Student: The target is a DNA starvation/stationary phase protection protein from Hyphomicrobium sp.

Target sequence: MASKKSAKATNEIAEKLGVVLASTYAVQLKIQNFHWNVRGMNFIQLHDLFEKLYEDVDQAVDDIAERIRALGPATPGGLAVFSKLSEIKDAPATPPSEKGMIEHLFKDYEAMRDLCDDVAKAAEDAEDIVTTDLMTQRSAAHQKYGWFLRAHLE

Starting minibinder: GLAEYFEDPDNLAAYYAIVRERLTPEERARLEELYRRVFTGGQEESNRAFEEFLELLRRKAREIAAAAQ

This is the structural model for those sequences.
């Protein structure tokens, strides 16, 4: 017998996805900031890597936003709202070195993996199969792309 | 042993720069093709390409490590 989702459980999952959305947007902005500011011997490699990472998270924000709306609640938006919801800090005011940029993003990708894992578990407990799948996919993406960030640290 | 060491993706990541410097042209071309596929297309293709990428690196890393003993 299939379990019914309660309105309360559905709203709680949507709120957790709001944190993921805001945090994904914060990562996107940091990647973009680093993409603009990267300099040094590995400029071309890192410029290309950051562009690819940007494209991945750009697709993810749409998927997450659409899932929130599918659950019913309005999708949160705006710089002030995202700043309050995000678990990811802004880029430093002074651009870091190439290695510093990679270290910042690697820590962010670890944090995003953990966040997506937590939301996947909550969605699984609420029997929200679609959110569980989406968060599992996001966790795997952050692990996979985090590997490439780590590989550039040596 | 060294085979077990490289099963851990984190250990493999730390060895990546060494592996890249010792790839043959054919191995480098294959690795670059897999890299492109990791960042293109759908999730399933990307994940499969990533697993192949890691396996190529593991084989090369084990080869380099065995030669150094």
């Amino acid at each position: 017998m299939a379990s019914k989702k309660s309105a309360k459980a559905t709203n709680e999952i949507a709120e957790k996805l709001g944190v993921v959305l805001a945090s994904t947007y914060a990562v996107q902005l940091k990647i973009q900031n680093f993409h603009w500011n990267v300099r040094g011997m590995n400029f071309i490699q890192l410029h290309d890597l950051f562009e690819k990472l940007y494209e991945d998270v750009d697709q993810a924000v749409d998927d997450i936003a659409e899932r929130i709306r599918a659950l019913g609640p309005a999708t949160p938006g705006g710089l002030a709202v995202f700043s309050k919801l995000s678990e990811i800090k802004d880029a430093p005011a002074t651009p870091p070195s190439e290695k510093g940029m990679i270290e910042h993003l690697f820590k962010d990708y670890e944090a995003m993996r953990d966040l997506c894992d937590d939301v996947a578990k909550a969605a699984e407990d609420a029997e929200d199969i679609v959110t569980t799948d989406l968060m599992t996919q996001r966790s795997a993406a952050h692990q996979k792309y985090g590997w490439f960030l780590r590989a550039h640290l040596e | 042993g060294l085979a077990e060491y490289f099963e851990d993706p984190d250990n493999l990541a730390a060895y990546y720069a060494i592996v890249r410097e010792r790839l043959t042209p054919e191995e480098r071309a294959r690795l670059e093709e897999l890299y492109r596929r990791v960042f293109t297309g759908g999730q399933e293709e990307s994940n499969r390409a990533f697993e192949e990428f890691l396996e190529l690196l593991r084989r090369k890393a084990r080869e380099i490590a065995a030669a150094a003993q």

Tutor: Every structure and outcome here is a computed prediction, with no measured affinity behind it.

Student: The first candidate is Ala14Lys + Gln43Tyr. Binder Ala14 grazes target Glu154, and Gln43 rests against target Gln137. Is it predicted to bind weaker or stronger?

Tutor: Stronger, by prediction, so it becomes the current lead. Lys14 packs against target Glu154, though near the like-charged Arg150, and Tyr43 keeps the Gln137 contact. Both may bury more surface, but neither can be credited alone.

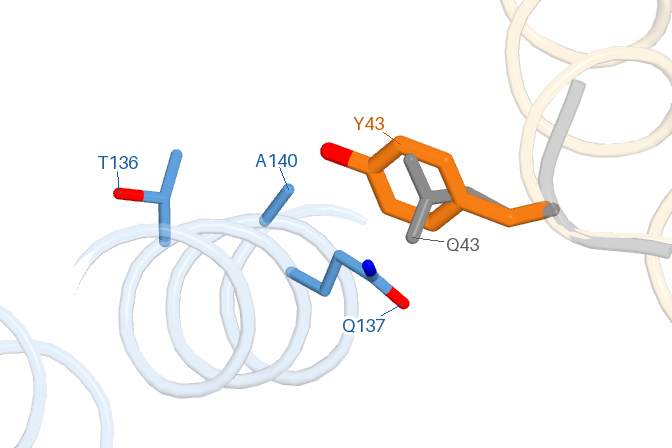
Gln43Tyr beside target Thr136, Gln137 and Ala140, with the old side chain gray, the new one orange and the target blue. The close-ups each come from a single predicted structure, whose polar contacts are dashed; the text counts only contacts that most of the models share.

Student: Binder Tyr35 touches target Lys52 and Phe148, and Phe53 touches target Trp147 and Phe148. Is Tyr35Glu + Phe53Trp bad news?

Tutor: Yes, predicted binding falls. Glu35 forms a salt bridge with target Lys52, and Trp53 keeps both aromatic partners, but binder Ala13 and Val38 each lose a contact. The reshaped side chains may shift the fit.

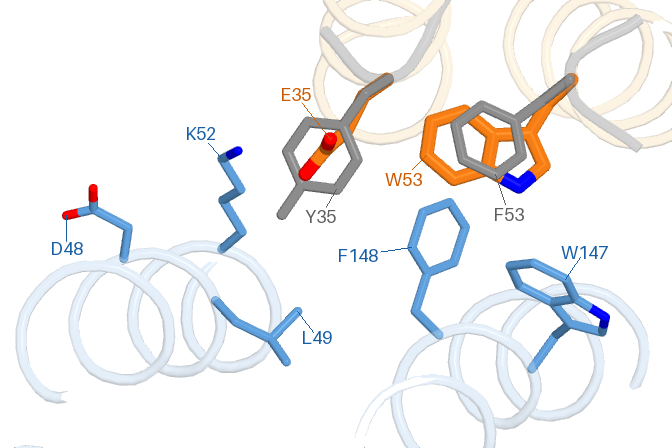
Tyr35Glu + Phe53Trp with target Lys52, Trp147 and Phe148.

Student: Binder Phe39 sits against target Leu49, Lys52, Tyr145 and Phe148, while Asn47 hydrogen-bonds to target Lys144. Does Phe39Met + Asn47Asp improve or worsen predicted binding?

Tutor: It worsens it in the model. Asp47 makes a salt bridge to Lys144, but Met39 misses Leu49, and binder Tyr35 leaves target Lys52. Methionine probably fills this largely hydrophobic site less well than a ring.

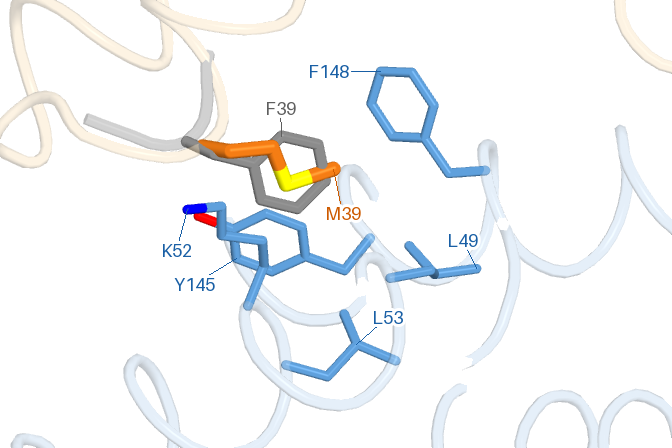
Phe39Met among target Leu49, Lys52, Tyr145 and Phe148.

Student: Characterise Gly41Leu + Asn47Asp. Binder Gly41 is a loop residue without steady target contact, and Asn47 still hydrogen-bonds to target Lys144.

Tutor: Favourable: predicted binding improves, and both edits join the current lead. Asp47 pairs with the positive Lys144, and binder Tyr43 gains a hydrogen bond to target Arg138. Leu41 has no steady partner, though it could alter the loop. This suggests Met39 was the previous candidate's problem.

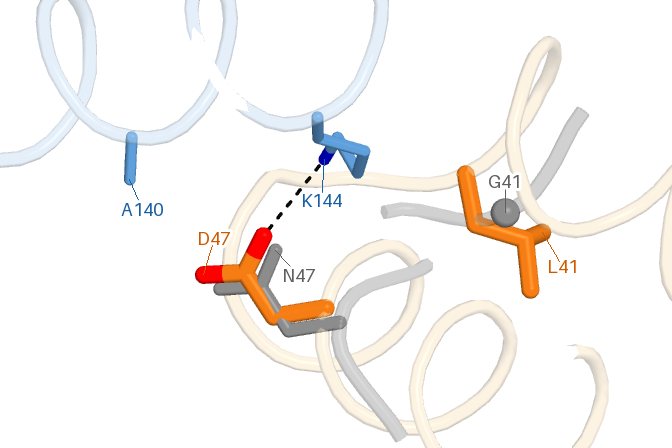
Asn47Asp and Gly41Leu, with target Ala140 and Lys144.

Student: Binder Ala13 nestles against target Trp147, Arg150 and Ala151, and Lys14 brushes target Glu154. Is Ala13Ile + Lys14Asp expected to make a weaker binder?

Tutor: Yes, far weaker by prediction, with no reliable docking arrangement. Branched isoleucine may crowd the space alanine occupies, and Asp14 may repel Glu154.

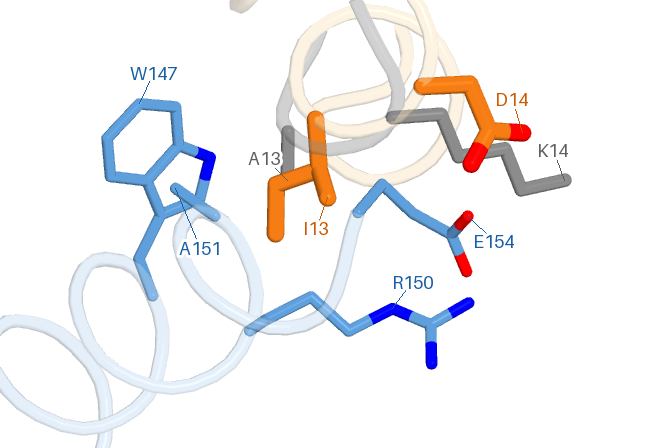
Ala13Ile + Lys14Asp laid onto the earlier pose, with target Trp147, Arg150, Ala151 and Glu154.

Student: State whether Tyr35Phe + Phe39Leu is favourable. Both binder rings touch target Lys52 and Phe148, and Phe39 also reaches target Leu49 and Tyr145.

Tutor: Strongly unfavourable, as computed. Phe35 trades Lys52 for target Gln45, and Leu39 touches only target Asp48 and Lys52. Binder Tyr16 and Val38 lose contacts too. Leucine seems unable to reach the target's aromatic residues, though the missing hydroxyl at 35 may also matter.

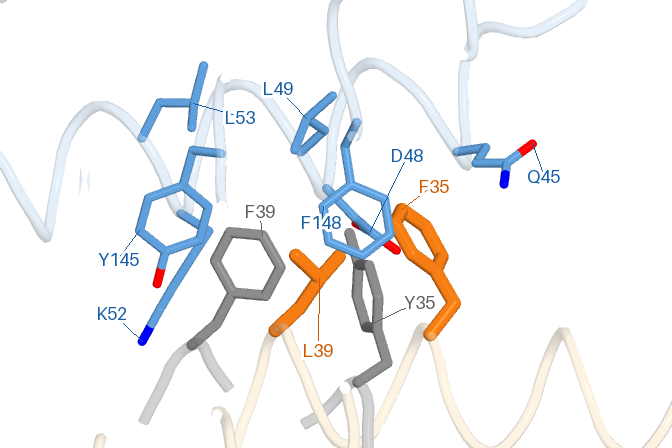
Tyr35Phe + Phe39Leu with target Gln45, Asp48, Lys52, Tyr145 and Phe148.

Student: Is the Ala13Leu + Tyr43Gln candidate predicted to bind weaker or stronger? Binder Ala13 meets target Trp147, Arg150 and Ala151, while Tyr43 engages target Gln137 and Arg138.

Tutor: Much weaker, as modelled. Leu13 keeps all three partners, but Gln43 loses Arg138 and only skims Gln137. Binder Asp10 gains a salt bridge to target Arg113, while binder Tyr35 and Val38 each lose an interaction. Leucine's bulk may displace the binder, compounding the loss of tyrosine.

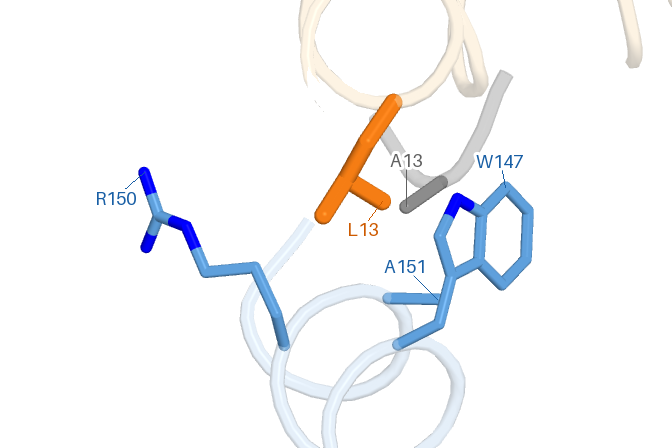
Ala13Leu against target Trp147, Arg150 and Ala151.

Student: Is Pro9Val + Ala13Met + Tyr43Glu + Asp47Arg bad news? Binder Pro9 has a backbone hydrogen bond to target Trp147, and Asp47 pairs with target Lys144. Ala13 and Tyr43 sit as before.

Tutor: Yes, very bad for predicted binding, and no dependable complex emerges. Arg47 would face another positive charge and Met13 adds bulk, but with four edits the cause is uncertain.

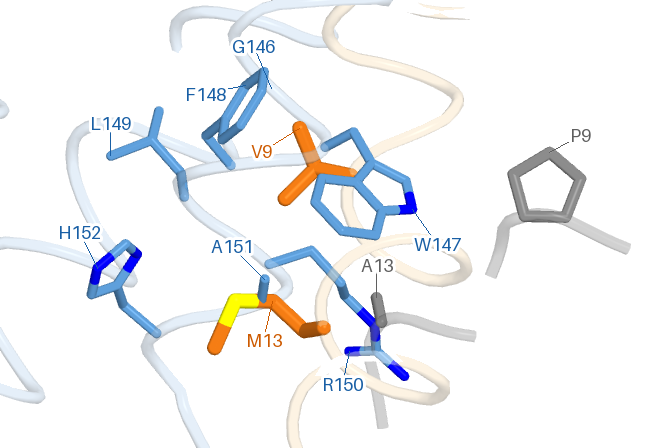
Ala13Met and Pro9Val superimposed on the earlier pose, near target Trp147, Arg150 and Ala151.

Student: Does Phe39Leu + Tyr43Glu improve or worsen things? Binder Phe39 spans target Leu49, Lys52, Tyr145 and Phe148, and Tyr43 meets target Gln137 and Arg138.

Tutor: It worsens predicted binding. Leu39 touches target Asp48, Leu49 and Lys52, again missing both aromatics, and Glu43 only grazes target Gln137 and Lys144. Binder Leu41 gains a backbone hydrogen bond to Lys52, but packing elsewhere thins. Removing two rings probably costs too much contact.

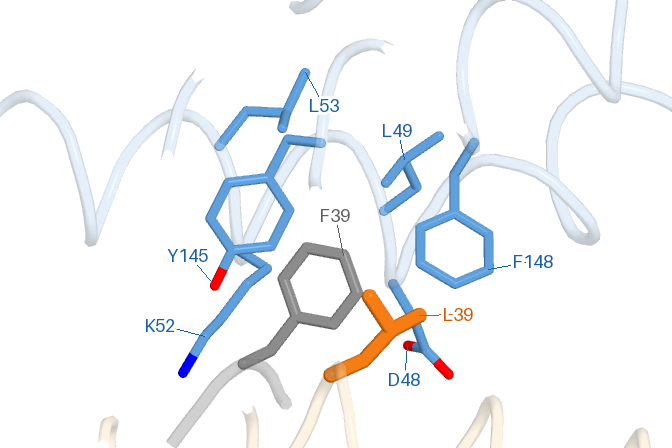
Phe39Leu with target Asp48, Leu49, Lys52, Tyr145 and Phe148.

Student: Characterise Ala13Lys + Leu54His. Binder Ala13 and Leu54 both lie against target Trp147, with Ala13 also meeting target Arg150 and Ala151.

Tutor: Very unfavourable: predicted binding drops sharply, and the placement is uncertain. Lysine would bring bulk and positive charge beside Arg150, while histidine would make the surface covering Trp147 more polar.

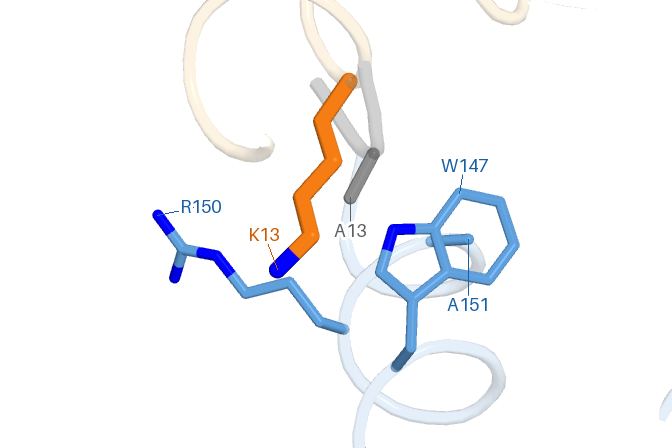
Ala13Lys overlaid on the earlier pose, with target Trp147, Arg150 and Ala151.

Student: Is Phe39Gln + Leu57Phe expected to make a weaker binder? Binder Phe39 has its usual partners, including target Tyr145 and Phe148, and Leu57 touches target Trp147.

Tutor: Yes, the prediction is far weaker, without a trustworthy pose. Polar glutamine is probably a poor substitute for the ring at 39, and Phe57 might crowd Trp147.

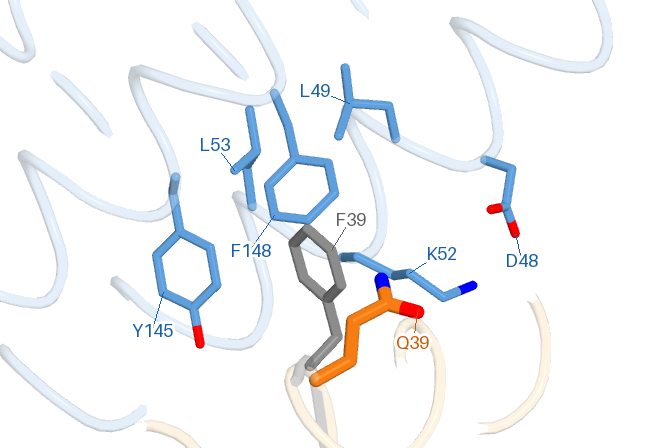
Phe39Gln placed on the earlier pose, among target Leu49, Lys52, Tyr145 and Phe148.

Student: State whether Phe39Met + Tyr43Asn is favourable. It replaces the binder rings that touch target Leu49, Lys52, Tyr145 and Phe148, and target Gln137 and Arg138, respectively.

Tutor: Unfavourable in the model. Met39 adds a backbone hydrogen bond to Lys52 but loses Tyr145, and Asn43 merely brushes target Lys144. Binder Ala13, Tyr35 and Val38 also shed contacts. The slimmer side chains seem to seat the binder less fully.

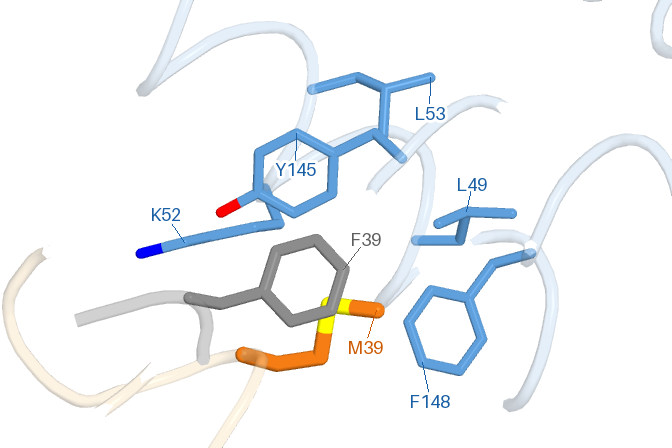
Phe39Met beside target Leu49, Lys52, Tyr145 and Phe148.

Student: In the current lead, binder Asp10 just grazes target Trp147, and Phe53 lies on target Trp147 and Phe148. Is the Asp10Glu + Phe53Met candidate predicted to bind weaker or stronger?

Tutor: Weaker, as computed. Glu10 makes only a glancing contact with target Arg150. Met53 keeps both partners, while binder Val38 loses target Lys144. Phenylalanine may match those rings better, but the contacts explain little.

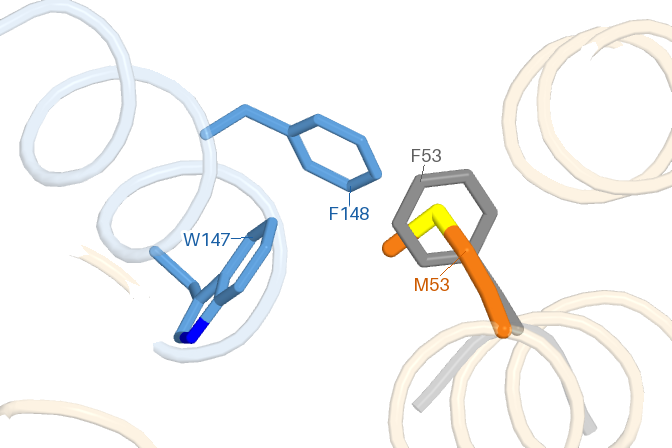
Phe53Met against target Trp147 and Phe148.

Student: Is Pro9Ile + Phe50Trp bad news? Binder Pro9 hydrogen-bonds through its backbone to target Trp147, and Phe50 contacts target Lys144, Trp147 and Phe148.

Tutor: Yes, predicted binding is much poorer, and the model finds no convincing placement. Tryptophan may be too large for this central spot, and losing proline may reshape the nearby backbone.

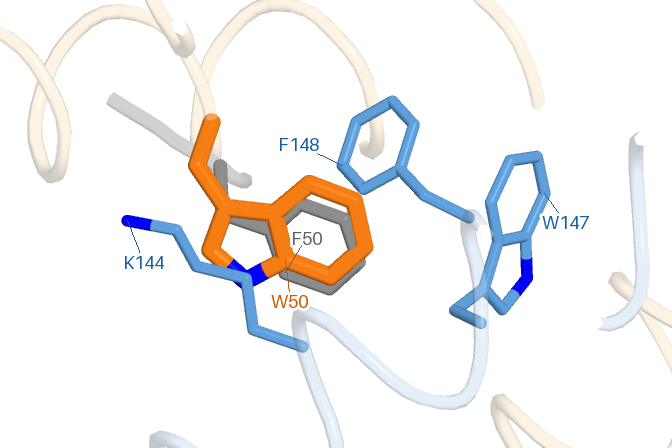
Phe50Trp on the earlier design's site, with target Lys144, Trp147 and Phe148.

Student: Does Tyr15His + Ile18Lys + Arg20Lys + Val38Ile improve or worsen predicted binding? Only binder Val38 has steady contacts, packing against target Lys144 and Phe148 with a backbone hydrogen bond to target Tyr145.

Tutor: It improves predicted binding, and all four enter the current lead. Ile38 keeps the same interactions, and the other three stay off the target. Its extra carbon may pack more snugly, but no new contact explains the gain, and the edits are not separated.

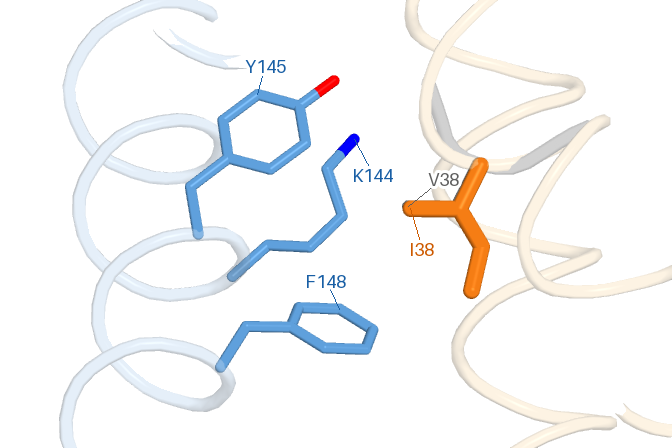
Val38Ile with target Lys144, Tyr145 and Phe148.

Student: Characterise Ala13Thr + Lys20Arg + Tyr43Lys + Phe53Arg. Binder Ala13 and Phe53 flank target Trp147, Tyr43 meets target Gln137 and Arg138, and Lys20 has no steady partner.

Tutor: Strongly unfavourable by prediction, with no credible docking. Arg53 would put charge against aromatic packing, Lys43 could repel Arg138, and Thr13 adds a branch. Any of these could contribute.

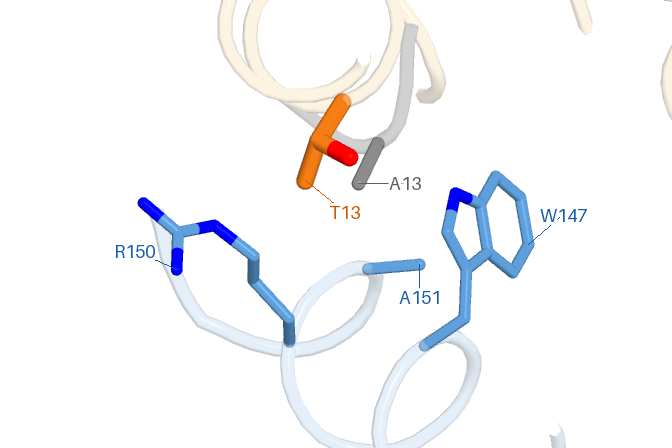
Ala13Thr laid over the earlier pose, with target Trp147, Arg150 and Ala151.

Student: Which design is best overall?

Tutor: The one carrying Ala14Lys + Tyr15His + Ile18Lys + Arg20Lys + Val38Ile + Gly41Leu + Gln43Tyr + Asn47Asp. Its modelled interface is confident, and it is predicted to bind far better than the start.

Its sequence: GLAEYFEDPDNLAKHYAKVKERLTPEERARLEELYRRIFTLGYEESDRAFEEFLELLRRKAREIAAAAQ

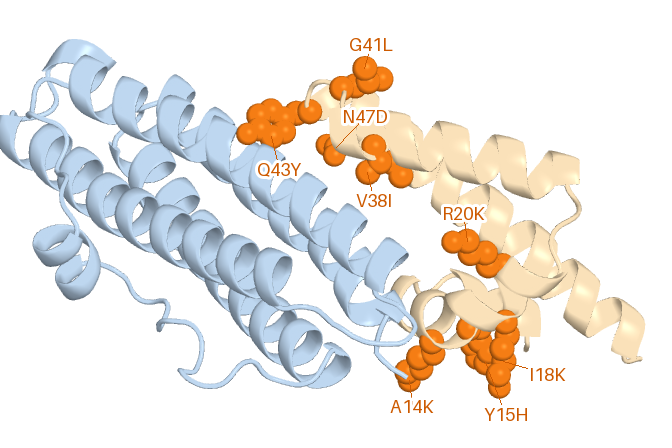
The final complex, with the target pale blue, the binder pale orange and side chains that differ from the start as orange spheres.

Student: What does this target want from a binder?

Tutor: The predictions favor hydrophobic cover for target Trp147 and Phe148, supplied by binder Tyr16, Tyr35, Ile38, Phe50, Phe53, Leu54 and Leu57, with Pro9 bonding to Trp147 through its backbone. They favor phenylalanine at binder position 39, spanning target Leu49, Lys52, Tyr145 and Phe148, and a small alanine at 13. Around that core, they favor binder Asp47 and Ser46 facing target Lys144, and Tyr43 reaching target Gln137 and Arg138.

They disfavor anything larger at 13, nonaromatic replacements at 39 or 43, tryptophan at 50 or 53, and trading core packing for charge. Since edits always come in groups, these preferences are inferences, best supported at 13, 39 and 43, where different replacements repeatedly accompany poorer predictions.